Fitting an antibody to a DUF3630 family protein

A tryptophan on a beta strand is the landmark of this site on a DUF3630 family protein from Pedobacter. A leucine and a glutamate follow it in a loop, and a helix nearby offers valines and an isoleucine. The binder was an antibody Fv. All structures and effects described here came from computer prediction, not from measurement.

Target: MAIYFKNEIPVVTIIHQIEKFLGESGFKSVLDYKEITLYVYDTADKAVLSIRFWLEGVEYKKLYADTAPEIDKLYNDIEHIILEY

Starting antibody: VH: EVQLQQSGAELVRAGSSVKMSCKASGYTSPFDVMNWVKQRPGQGLEWIGYIVLGIGRTKYNEKFKGKTTLTVDKSSSTAYMQLRSLTSEDSAVYFCARNSSDTNSYAMAYWGQGTTLTVSS VL: DISMTQGTSSLSARLGDRVTISCRASQDIDFFLNWYQQKPDGTVSLLIYYTDNLHSGVPSRFSGSGSGTDYSLTISTLEQEDIATYFCQQTYGDSTTFGGGTKLEIK

Numbering runs sequentially along each chain. Antibody residues are labelled heavy or light, and all others belong to the target.

Trial 1 put aspartate in place of heavy Phe31 and lysine in place of light Asn53. The phenylalanine lay against Ala2, Ile3, Tyr4, Trp54, Gly57 and Glu59, while the asparagine only grazed Lys34. The calculation strongly disfavored the pair, and no reliable complex emerged. Replacing a broad aromatic contact with a charge near Glu59 was the likelier cause, though the swaps were not separated.

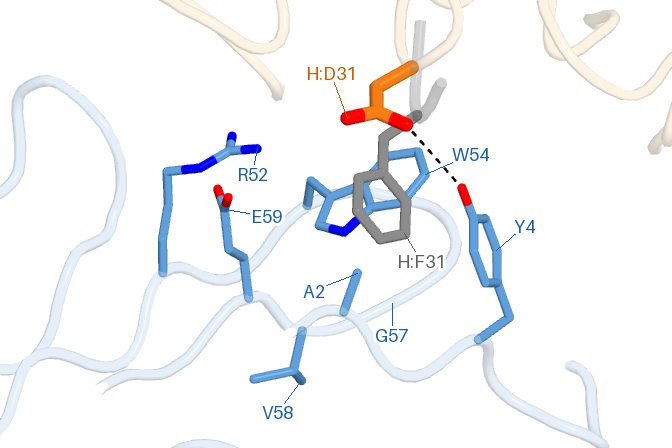
Aspartate in place of heavy Phe31 near Tyr4 and Trp54, with the old side chain gray, the new one orange and target residues blue. In every panel, a dashed line is a polar contact in that particular model; the text follows the consensus of the predictions, so the two can differ.

Trial 2 tried tyrosine in place of heavy Asn104, in CDR-H3, which touched Ile36 and made a main-chain hydrogen bond with Lys34. This was favored and became the current lead. The tyrosine itself only brushed Lys34. Elsewhere, heavy Val33 reached Leu55 and light Asp30 bonded to His16, while some packing on Trp54 and Ile36 disappeared. The benefit may have come from a resettling of the interface.

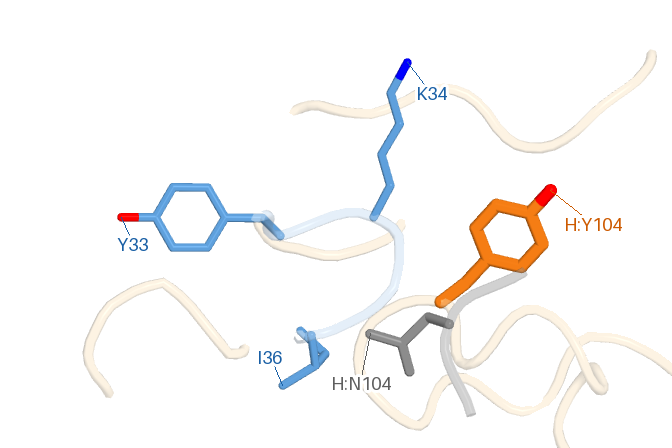
Tyrosine in place of heavy Asn104, with Tyr33, Lys34 and Ile36.

In trial 3, methionine went in place of heavy Tyr106, which rested on Val11, Ile36, Trp54 and Leu55 and bonded to the Phe53 backbone. The calculation was essentially indifferent, so the lead stood. Methionine kept only Val11 and Leu55, but heavy Tyr104 picked up Ile36, and heavy Ser105 took over the Trp54 and Phe53 contacts. The neighbors apparently compensated.

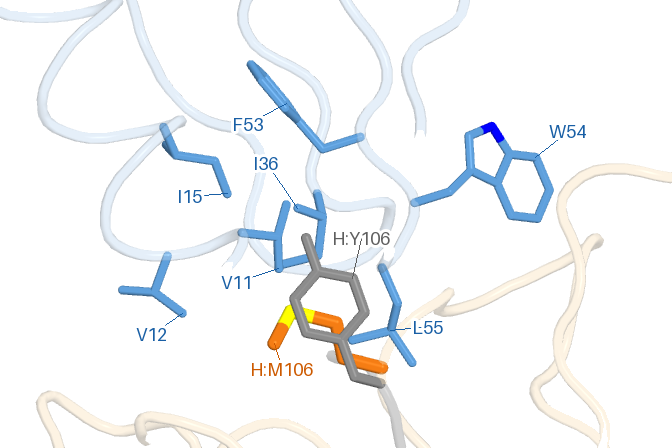
Methionine in place of heavy Tyr106, among Val11, Ile36, Trp54 and Leu55.

Trial 4 combined phenylalanine in place of heavy Tyr50 with glycine in place of heavy Ser105. The tyrosine lay against Leu55 and Glu56 and hydrogen-bonded to the latter; the serine then bonded to the Tyr33 backbone. The result was heavily disfavored, with no dependable placement of the antibody. Each swap removed a hydroxyl, and either loss could have been responsible.

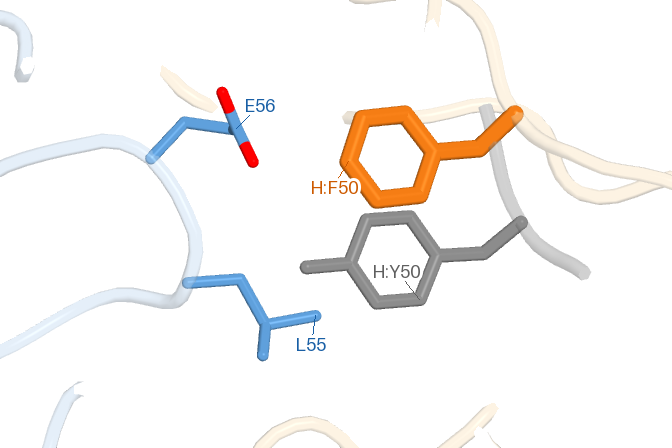
Phenylalanine in place of heavy Tyr50, beside Leu55 and Glu56.

Trial 5 placed proline at heavy Phe31, with its wide contact around Tyr4 and Trp54, and threonine at light Asp30, the partner of His16. The calculation went sharply against them and could not settle on a complex. Proline covers much less surface and constrains the backbone, although disturbing the histidine bond may also have mattered.

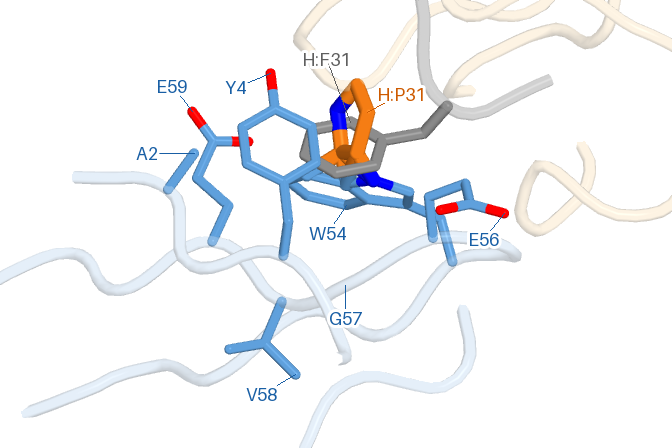
Proline in place of heavy Phe31, near Ala2, Tyr4 and Trp54.

Trial 6 brought phenylalanine in place of heavy Tyr106, in its hydrophobic patch beside Trp54, and arginine in place of light Asp94, which touched Pro10. The calculation favored this pair, and both were carried forward. Phenylalanine kept the tyrosine's packing and added Phe53, and arginine formed a salt bridge with Glu8. Heavy Ser101 regained Trp54, heavy Thr103 bonded to Arg52, and heavy Tyr104 reached Ile36. Both a less polar ring and a complementary charge plausibly helped.

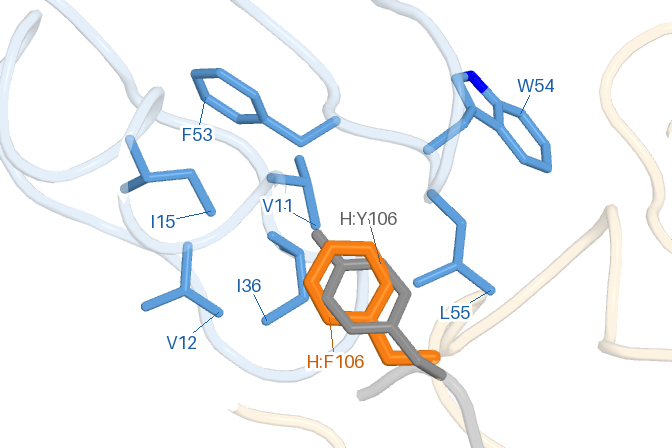
Phenylalanine in place of heavy Tyr106, with Val11, Ile36, Phe53, Trp54 and Leu55.

Trial 7 used alanine in place of heavy Val33 and aspartate in place of heavy Asn99, two residues that scarcely reached Leu55. The variant was strongly disfavored. Both replacements still just grazed Leu55, so direct contacts explained little. Three nearby CDR-H3 residues lost contacts with Arg52, Ile36 and Trp54, hinting that one or both original side chains supported that loop.

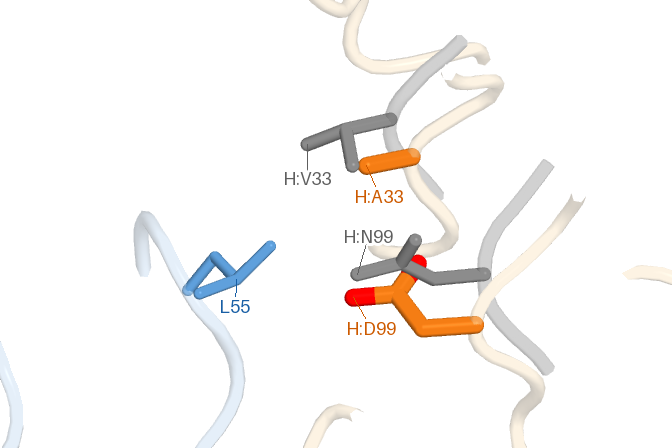
Aspartate in place of heavy Asn99 and alanine in place of heavy Val33, near Leu55.

Trial 8 made a single swap, aspartate in place of heavy Ser105, which now sat on Trp54 and bonded to the Phe53 backbone. It was disfavored by a wide margin. Aspartate stayed on Trp54 but bonded to the Leu55 backbone instead, and heavy Tyr104 lost its main-chain bond with Lys34. A larger, charged group probably fitted poorly where serine's hydroxyl had tucked against the strand.

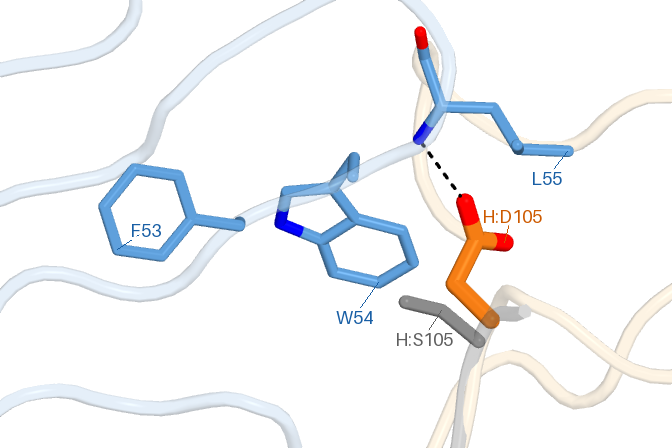
Aspartate in place of heavy Ser105, beside Phe53, Trp54 and Leu55.

Trial 9 had lysine in place of heavy Ser101 and valine in place of light Tyr49. The serine touched Trp54 and bonded to Arg52 through its backbone; the framework tyrosine skimmed Lys34. The calculation disfavored the pair, though less severely. Lysine kept the Arg52 bond but left Trp54, valine made no lasting contact, and heavy Thr103 let go of Arg52. A positive charge near that arginine may have contributed.

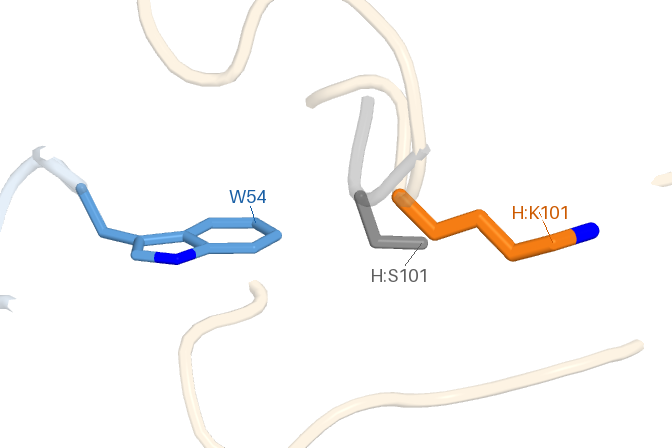
Lysine in place of heavy Ser101, next to Trp54.

Trial 10 set tryptophan in place of heavy Ser105, the partner of Phe53 and Trp54, and methionine in place of heavy Phe106, which filled the adjoining hydrophobic patch. Together they were strongly disfavored. The new tryptophan spread across Val11, Glu35, Ile36 and Phe53 through Leu55, leaving methionine almost out of contact. It seemed to have usurped its neighbor's seat, so its extensive contacts were no sign of a better fit.

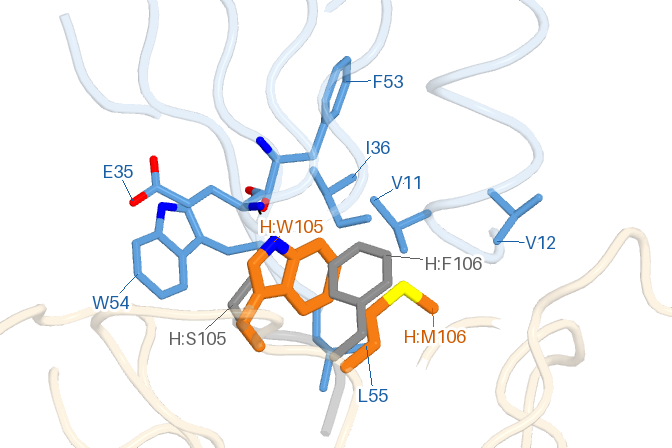
Tryptophan in place of heavy Ser105 and methionine in place of heavy Phe106, with Val11, Ile36, Phe53 and Trp54.

Trial 11 paired aspartate in place of heavy Arg57 with threonine in place of heavy Ser101, beside Trp54 and Arg52. The arginine formed a salt bridge with Glu56 and bonded to the Phe5 backbone. This variant was heavily disfavored and yielded no trustworthy complex. Turning an attraction to Glu56 into a repulsion was the obvious suspect, without clearing the threonine.

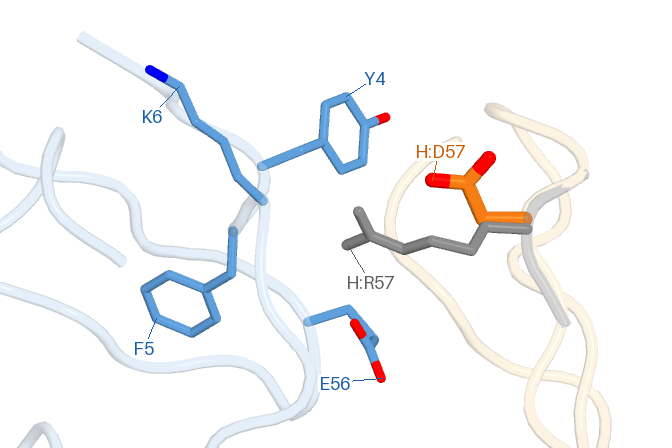
Aspartate in place of heavy Arg57, laid onto the earlier design's pose near Phe5 and Glu56.

Trial 12 introduced glycine in place of heavy Pro30 and serine in place of heavy Thr103, whose backbones bonded to Tyr4 and Arg52, respectively. Favored by the calculation, this design became the current lead. Glycine preserved the Tyr4 bond, whereas serine only skirted Lys34, Glu35 and Arg52. These contacts did not explain the gain; perhaps smaller residues let the loops settle more comfortably.

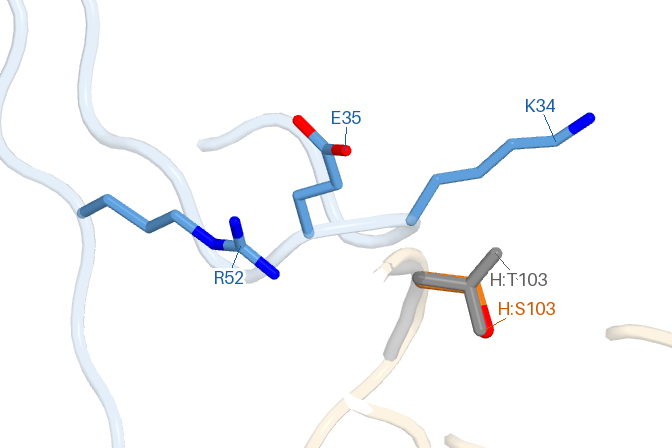
Serine in place of heavy Thr103, near Lys34, Glu35 and Arg52.

Trial 13 restored tyrosine in place of heavy Phe106, which by now touched Ile15 as well as Val11, Ile36, Phe53, Trp54 and Leu55. The calculation strongly disfavored the reversal. Tyrosine bonded to the Phe53 backbone but lost Ile15, and heavy Tyr104 and heavy Ser105 slipped off Ile36 and Trp54. Earlier leads had accommodated tyrosine, but here its hydroxyl apparently cost more in packing than its bond repaid.

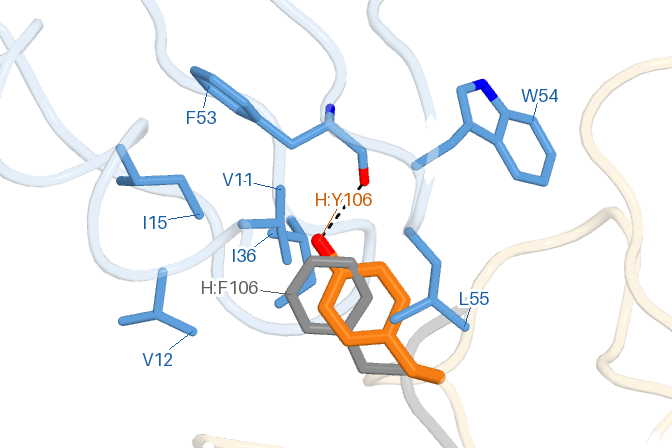
Tyrosine in place of heavy Phe106, with Val11, Ile15, Ile36 and Phe53.

Trial 14 put leucine in place of heavy Tyr50, the partner of Leu55 and Glu56, and glycine in place of light Phe32, which rested on Val12. The pair was sharply disfavored, and the complex could not be modelled reliably. As in trial 4, the hydroxyl that bonded to Glu56 was gone, but lost packing on the helix offered another explanation.

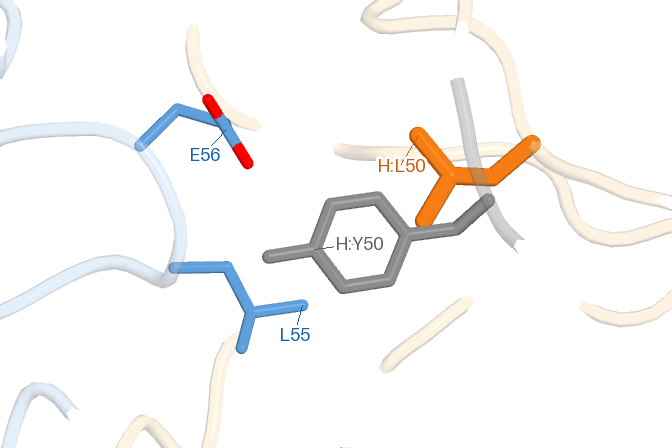
Leucine in place of heavy Tyr50, beside Leu55 and Glu56.

Trial 15 tried leucine in place of heavy Ser105, still against Phe53 and Trp54, and phenylalanine in place of light Tyr49, at the fringe of Tyr33 and Lys34. The calculation came down firmly against it. Leucine lay on Ile36, Phe53 and Trp54 without serine's hydrogen bond, and phenylalanine met Lys34. Heavy Tyr104 lost both Lys34 and Ile36, suggesting that the added bulk had displaced the loop.

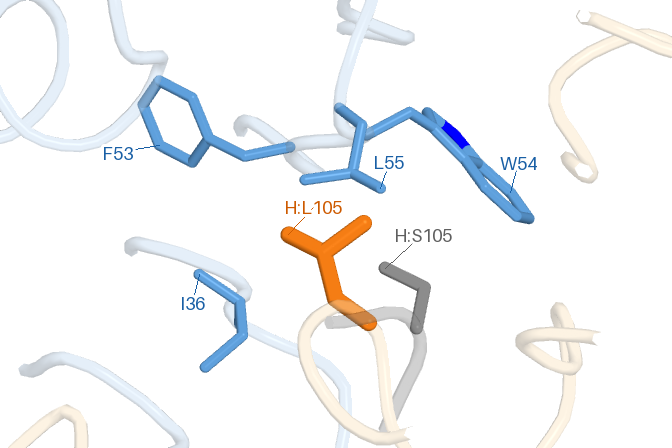
Leucine in place of heavy Ser105, among Ile36, Phe53, Trp54 and Leu55.

The best design overall came from trial 12, with heavy Gly30, Ser103, Tyr104 and Phe106 and light Arg94. Its interface was confidently predicted, and the calculation favored it greatly over the start.

Final antibody: VH: EVQLQQSGAELVRAGSSVKMSCKASGYTSGFDVMNWVKQRPGQGLEWIGYIVLGIGRTKYNEKFKGKTTLTVDKSSSTAYMQLRSLTSEDSAVYFCARNSSDSYSFAMAYWGQGTTLTVSS VL: DISMTQGTSSLSARLGDRVTISCRASQDIDFFLNWYQQKPDGTVSLLIYYTDNLHSGVPSRFSGSGSGTDYSLTISTLEQEDIATYFCQQTYGRSTTFGGGTKLEIK

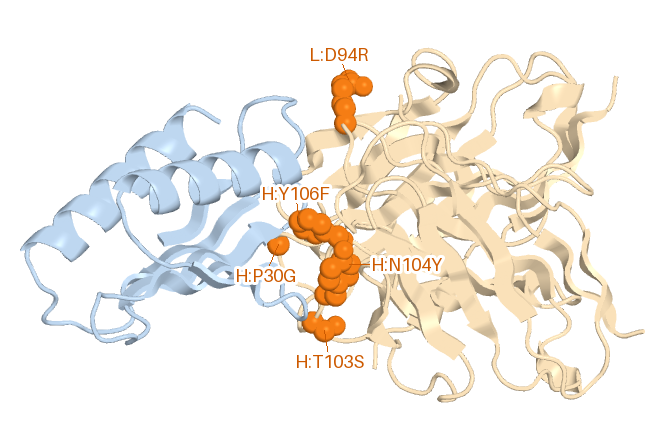
The final complex, with the target pale blue, the antibody pale orange and side chains that differ from the start as orange spheres.

For this target, the predictions favored two aromatic contacts around Trp54: heavy Phe31 toward Tyr4, and heavy Phe106, without a hydroxyl, toward Val11, Ile15 and Leu55. They favored a small hydrogen-bonding serine at heavy 105 and tyrosine at heavy 104, which ended up against Lys34 and Ile36. The target's acids were best met by heavy Tyr50 and heavy Arg57 at Glu56 and light Arg94 at Glu8, while light Phe32, Tyr92 and Asp30 covered Val12 and His16. The evidence was cleanest for heavy 104, 105 and 106, where swaps were made singly. The changes to avoid, on these predictions, were bulk or charge at heavy 105, new acids facing Glu56 or Glu59, and stripping the rings from heavy 31 or 50. Even lightly touching residues such as heavy Val33 and Asn99 appeared better left alone.